Side-chain replacements in a nanobody against D,D-heptose 1,7-bisphosphate phosphatase

The target was D,D-heptose 1,7-bisphosphate phosphatase from the Bacteroidota/Chlorobiota group, possibly a single domain of it, with this sequence: MPDNKAIFFDRDGIINYRIVGGYVESKHQFKFIPDFFDLFYLIKKIGYLAIIISNQQGVGKGILSLEDLEQIHSYMQKRLIDIFGFGFDDIYYCTDLTGSGSFRRKPNHGMLLEAIEKWNIDPKSSYMIGDSLTDVIAGKKAGTKTILINHYLTEKPVEADYLFKNLYQVADFLI

The site was a largely helical surface that mixed aromatic, aliphatic and charged side chains. The starting binder was a 112-residue nanobody: EVQLVESGGGLVQAGGSLRLSCVASGIGADLEVVAWYRQPPGNERDWVATILQRSTAYADSVKGRFTVSRDNAKNTLYLQMNSLEPEDTATYYCWDALRDIWGQGTLVTVSS

Computed backbone of the complex, before any changes:
Amino acid sequence: MPDNKAIFFDRDGIINYRIVGGYVESKHQFKFIPDFFDLFYLIKKIGYLAIIISNQQGVGKGILSLEDLEQIHSYMQKRLIDIFGFGFDDIYYCTDLTGSGSFRRKPNHGMLLEAIEKWNIDPKSSYMIGDSLTDVIAGKKAGTKTILINHYLTEKPVEADYLFKNLYQVADFLI
Amino acid sequence: EVQLVESGGGLVQAGGSLRLSCVASGIGADLEVVAWYRQPPGNERDWVATILQRSTAYADSVKGRFTVSRDNAKNTLYLQMNSLEPEDTATYYCWDALRDIWGQGTLVTVSS
């Protein structure tokens, strides 16, 4: 019987700024999006697990090492612990390449299913938040509600349950 | 470059109050996510409070006694400290969590 609820986060474009045409390769390139912090505090306060679901093919391409990625995630967690006293409950990433047929790589939902099983999560009480249709499709396949973040779109894509401009609007929605 | 300067520290008797300021200066010096830390003599830095755009969080040891606030027009954060106790004696720092920049600190001494 699932008795937990989660917010599943894409990393790049939701927690940290994307590198245009590239990848975040070190902690020095990892820059938090300020909108994230109020949402993160709110969801933990109202009882959600906070879990990252991230495609990281830069590792599969050899652009950064697995150790580099782990150092980026350790830096991120330490910063959040320093700010709040807590960080993400778990972090899932997939290093498989686009076109590899990977079940774990978004828009497939293998990483979400791993987290749902590990944490005894009810997907119907949970959200997947991302900035691309890839995220929304993965969340939908896993049975979560889906939130697309896009500053410019005025009409919700059919694939998403909700469309918001920024994470402040997500925080307002969840109150 | 962005700099943080704390002020308002000093000597105060137990039960008293102080207000600390953290002023940000420099091009692009917006205070979006800032924490107050304190370092008691001979000890590590302890988290005191965090101020976000909409929310504040406090360590249990200061909840109800300390209040953070901001004045965006002056690019200044405040830490109002009431009902001070000797264990509140420390150097108080503000920390810009986005830029990873620390101020130089301001000493608070609470005498019995």

Residues were numbered sequentially along each chain, without an antibody scheme. On the target, the site drew on three stretches: Phe32 to Leu42, Tyr75 to Phe84, and Tyr168 to Ile175. All structures and binding effects described here were computed, and none was measured. Each design was made from, and compared with, the best one so far, called the incumbent.

The first design combined Glu32Val, Gln53His and Asp100Trp, and predicted binding was greatly reduced. In the starting binder, Glu32 lay against target Pro34, Gln53 touched target Tyr168 and hydrogen-bonded through its backbone to Asp38, and Asp100 formed a salt bridge with target Arg79. The variant could not be placed reliably on the target, and no single replacement could be blamed.

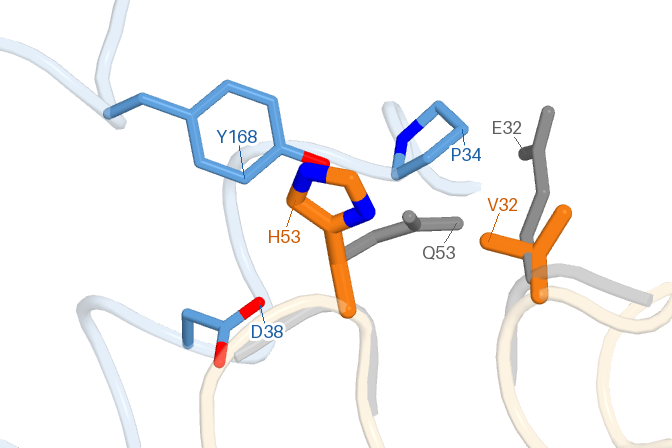
Gln53His and Glu32Val near target Pro34, Asp38 and Tyr168, with old side chains in gray, new ones in orange and target residues in blue. Only one of the repeated predictions is pictured each time, with dashes for its possible hydrogen bonds; the text follows the consensus of the predictions, so the two can differ.

Leu98Trp, in CDR3, was expected to hurt. Leucine had rested on target Pro34 and Phe37. Tryptophan kept Pro34, reached target Phe32 and hydrogen-bonded to its backbone, but gave up Phe37, suggesting that leucine fitted this nonpolar patch better.

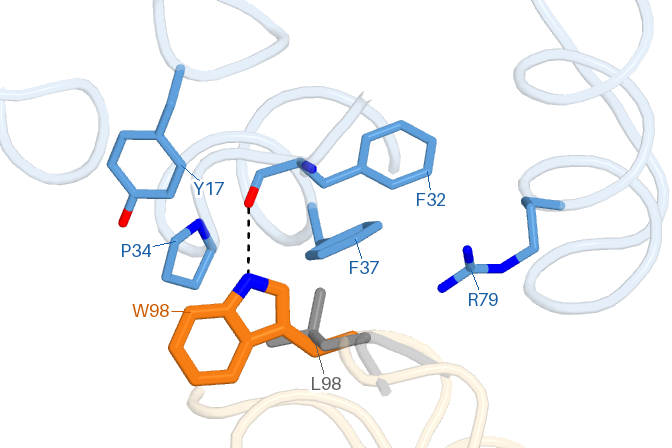
Leu98Trp beside target Phe32, Pro34 and Phe37.

With Arg54Asn, Ala57Gly and Ala97Val together, the modelled interface deteriorated sharply, and no dependable complex emerged. The replacements removed the charge that had paired with target Asp172, deleted a methyl group next to target Tyr41, and added bulk near target Arg79 and Ile83. Any of these might have contributed.

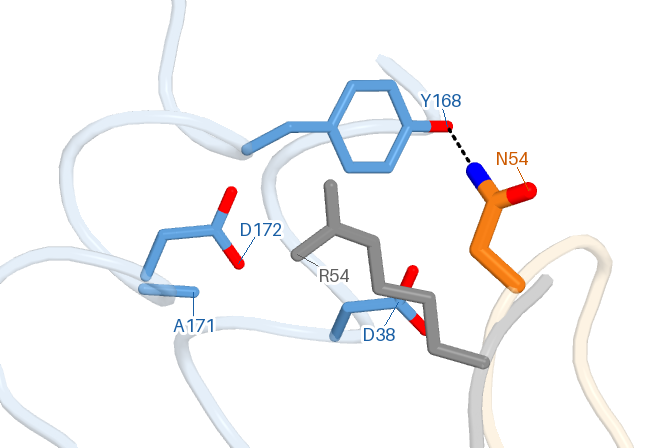
Arg54Asn with target Asp38, Tyr168, Ala171 and Asp172.

Ala57Phe, in CDR2, improved predicted binding and was carried forward. Alanine had reached only target Tyr41, whereas phenylalanine met both Tyr41 and Phe84. The ring probably buried more nonpolar surface by spanning the two aromatic residues.

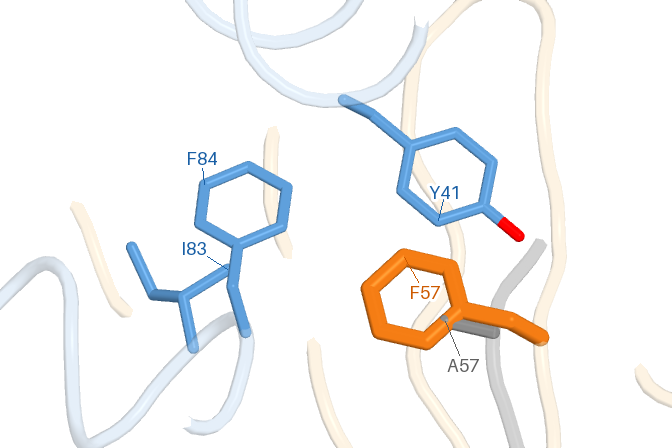
Ala57Phe among target Tyr41, Ile83 and Phe84.

The modelled interface improved with Glu32Gln, in CDR1, and this design became the incumbent. Both side chains lay against target Pro34, so the contacts did not explain the gain. Removing a negative charge near a stretch containing target Asp35 and Asp38 was one possible reason.

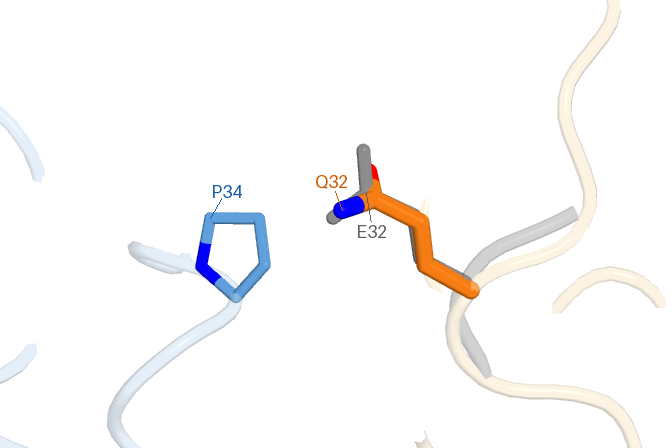
Glu32Gln next to target Pro34.

Phe57Leu reduced predicted binding. Leucine stayed in contact with target Tyr41 but no longer reached Phe84. Hydrophobic character alone was apparently too little to replace the ring.

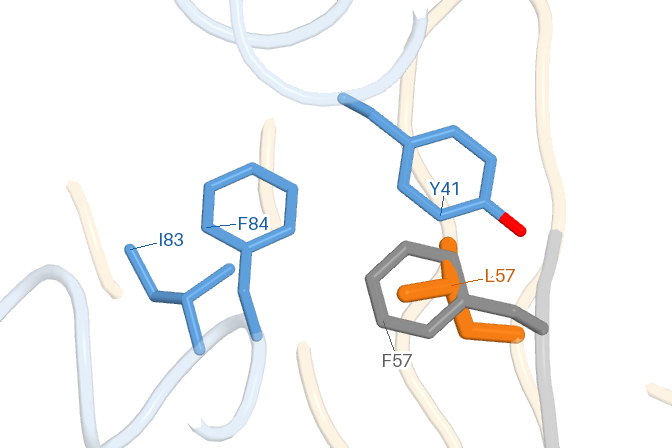
Phe57Leu with target Tyr41, Ile83 and Phe84.

Ser55Arg, in CDR2, was expected to hurt considerably. Serine had hydrogen-bonded to target Asp38 through both backbone and side chain, and had touched Tyr41. Arginine kept the backbone bond and the Tyr41 contact while exchanging the hydroxyl's bond for a salt bridge. These contacts gave no clear cause for the loss, though the new ion pair may not have repaid the cost of desolvating and ordering a long, flexible side chain.

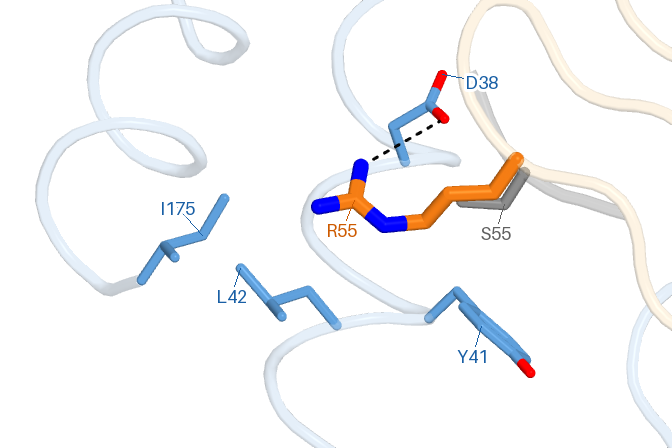
Ser55Arg near target Asp38, Tyr41, Leu42 and Ile175.

Predicted binding was also strongly reduced by Leu52Val, in CDR2. Valine met the same target residues as leucine: Phe37, Asp38 and Phe84. Elsewhere, however, binder Tyr37 and Thr50 lost their hydrogen bonds to the backbone of target Asp82 and Ile83, respectively, and binder Trp95 left target Arg79, while binder Gln53 gained a contact with target Pro34. The shorter, beta-branched side chain seemed to have altered how the whole nanobody sat.

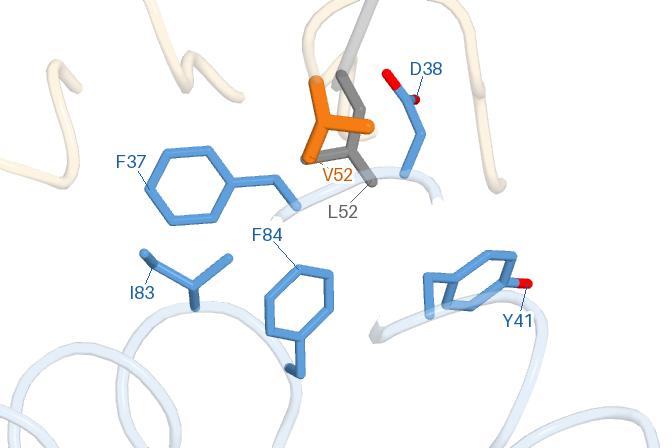
Leu52Val amid target Phe37, Asp38, Tyr41, Ile83 and Phe84.

The next design joined Gln53Arg, Arg54Trp and Ser55Phe; predicted binding improved, and all three entered the incumbent. Arg53 preserved glutamine's contacts with target Asp38 and Tyr168. Trp54 gave up the salt bridge to target Asp172 but kept the backbone hydrogen bond to Asp38 and spread across Asp38, Tyr168, Ala171, Asp172 and Ile175. Phe55 lost both of serine's hydrogen bonds and lay against target Asp38, Tyr41 and Leu42. Binder Leu98 also reached target Phe32. Broader nonpolar coverage plausibly outweighed the lost polar bonds, although the credit could not be divided among the replacements.

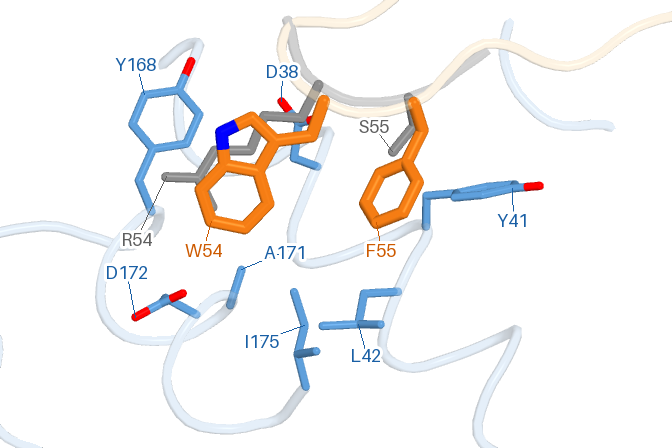
Arg54Trp and Ser55Phe with target Asp38, Tyr41, Leu42, Tyr168, Ala171, Asp172 and Ile175.

With Arg53Trp, the modelled interface deteriorated. Tryptophan retained the backbone hydrogen bond to target Asp38 and the contact with Tyr168, and binder Leu52 gained target Tyr41, so the contacts left the decline unexplained. A polar or positive side chain may have better suited these acidic surroundings.

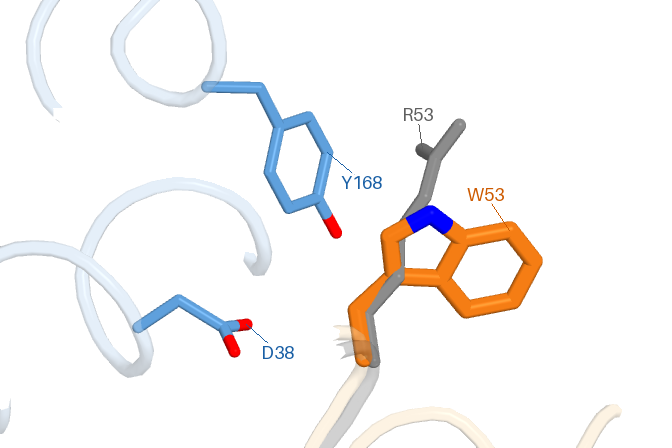
Arg53Trp beside target Asp38 and Tyr168.

Phe55Met greatly reduced predicted binding. Methionine still touched target Tyr41 and Leu42, and it made a backbone hydrogen bond to Asp38 in place of the ring's contact there. However, binder Trp54 lost target Ala171 and Ile175, and binder Leu98 lost target Phe32. The rigid ring may therefore have helped hold other parts of the interface in position.

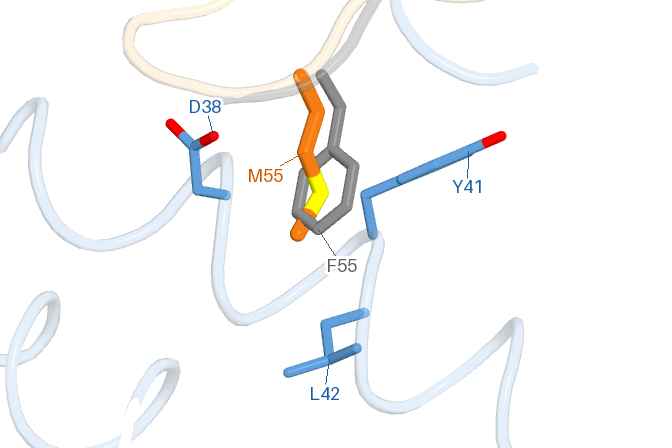
Phe55Met against target Asp38, Tyr41 and Leu42.

The combination of Val33Ile, Thr50Val and Trp95Gln was expected to hurt substantially. Ile33 kept target Phe37 but lost Ile83. Val50 touched target Ile83 but, having no hydroxyl, could not reproduce threonine's hydrogen bond to its backbone. Where Trp95 had covered target Arg79, Asp82 and Ile83, glutamine only grazed Arg79. All three replacements thus disturbed contacts around target Ile83, and their separate effects remained unknown.

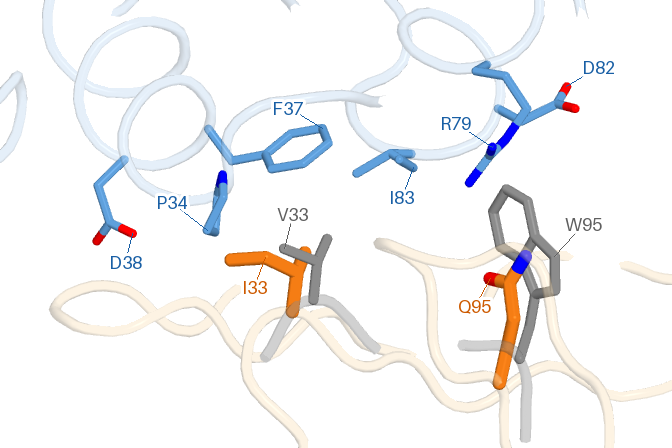
Val33Ile and Trp95Gln near target Phe37, Arg79, Asp82 and Ile83.

Predicted binding was reduced by Val33Ala, in CDR1. Valine had bridged target Phe37 and Ile83, whereas alanine reached only Phe37, and binder Trp54 also stopped resting against target Asp38. Since isoleucine had likewise missed target Ile83, albeit alongside other replacements, valine appeared to be the closest fit.

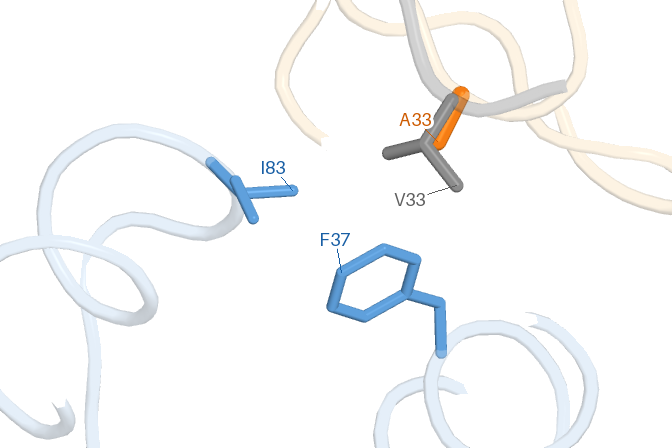
Val33Ala with target Phe37 and Ile83.

Phe57Met caused the modelled interface to deteriorate. Methionine reached both target Tyr41 and Phe84, as phenylalanine had, so no missing partner accounted for the result. Taken with alanine and leucine at this position, it suggested that a flat, rigid ring matched the two aromatic residues best.

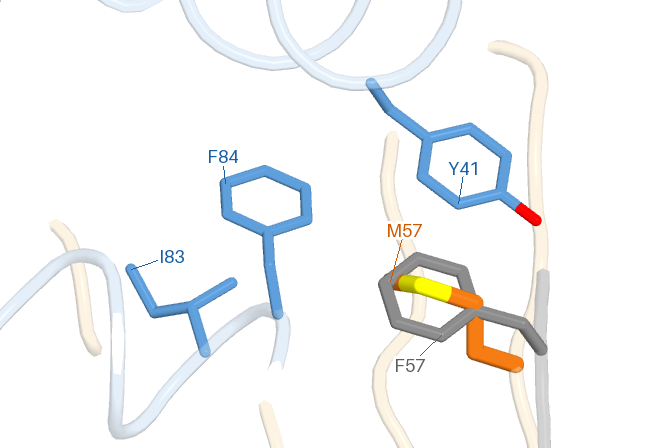
Phe57Met beside target Tyr41, Ile83 and Phe84.

When Trp54Ile, Phe55Leu and Phe57Tyr were introduced together, predicted binding was sharply reduced. Ile54 lost target Ala171, Asp172 and Ile175, Leu55 lost target Leu42, and Tyr57 lost target Phe84. Binder Val33 and Thr50 also lost their interactions with target Ile83, and Trp95 its contact with Arg79. A backbone hydrogen bond from Leu55 to target Asp38 and a new salt bridge from Arg53 to target Asp35 did not compensate. Shrinking nonpolar coverage was the likely cause, though no replacement was isolated.

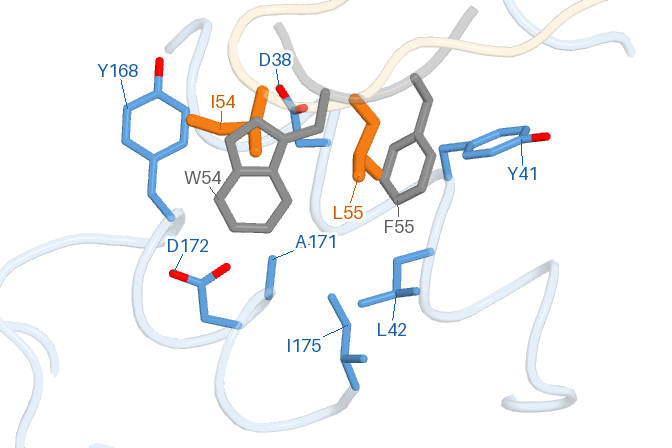
Trp54Ile and Phe55Leu with target Asp38, Tyr41, Leu42, Tyr168, Ala171, Asp172 and Ile175.

The best design overall carried Glu32Gln, Gln53Arg, Arg54Trp, Ser55Phe and Ala57Phe. Its predicted binding was greatly improved over the start, and its interface was modelled with confidence. Its sequence was: EVQLVESGGGLVQAGGSLRLSCVASGIGADLQVVAWYRQPPGNERDWVATILRWFTFYADSVKGRFTVSRDNAKNTLYLQMNSLEPEDTATYYCWDALRDIWGQGTLVTVSS

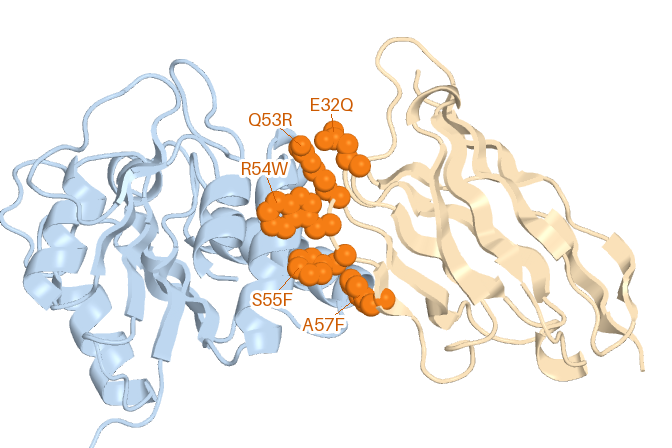
The whole final complex, with the target in pale blue, the binder in pale orange and the side chains that differ from the start as orange spheres.

Against this target, the predictions favored an aromatic CDR2, with Trp54 over target Tyr168, Ala171 and Ile175, Phe55 on target Tyr41 and Leu42, and Phe57 across target Tyr41 and Phe84. Backbone hydrogen bonds from binder positions 53 and 54 engaged target Asp38. Glutamine was preferred to glutamate at binder position 32, and arginine to tryptophan at 53. The predictions also favored keeping binder Val33, Leu52 and Leu98 around target Phe37, and the best model retained binder Tyr37, Thr50, Trp95, Ala97 and Asp100 along target Arg79, Asp82 and Ile83. They disfavored shortening binder residues 33 or 52, tryptophan at 98, long flexible side chains at 55 and non-aromatic ones at 57. Added salt bridges and hydrogen bonds did not ensure better predicted binding, which appeared to depend more on well-fitted nonpolar contact.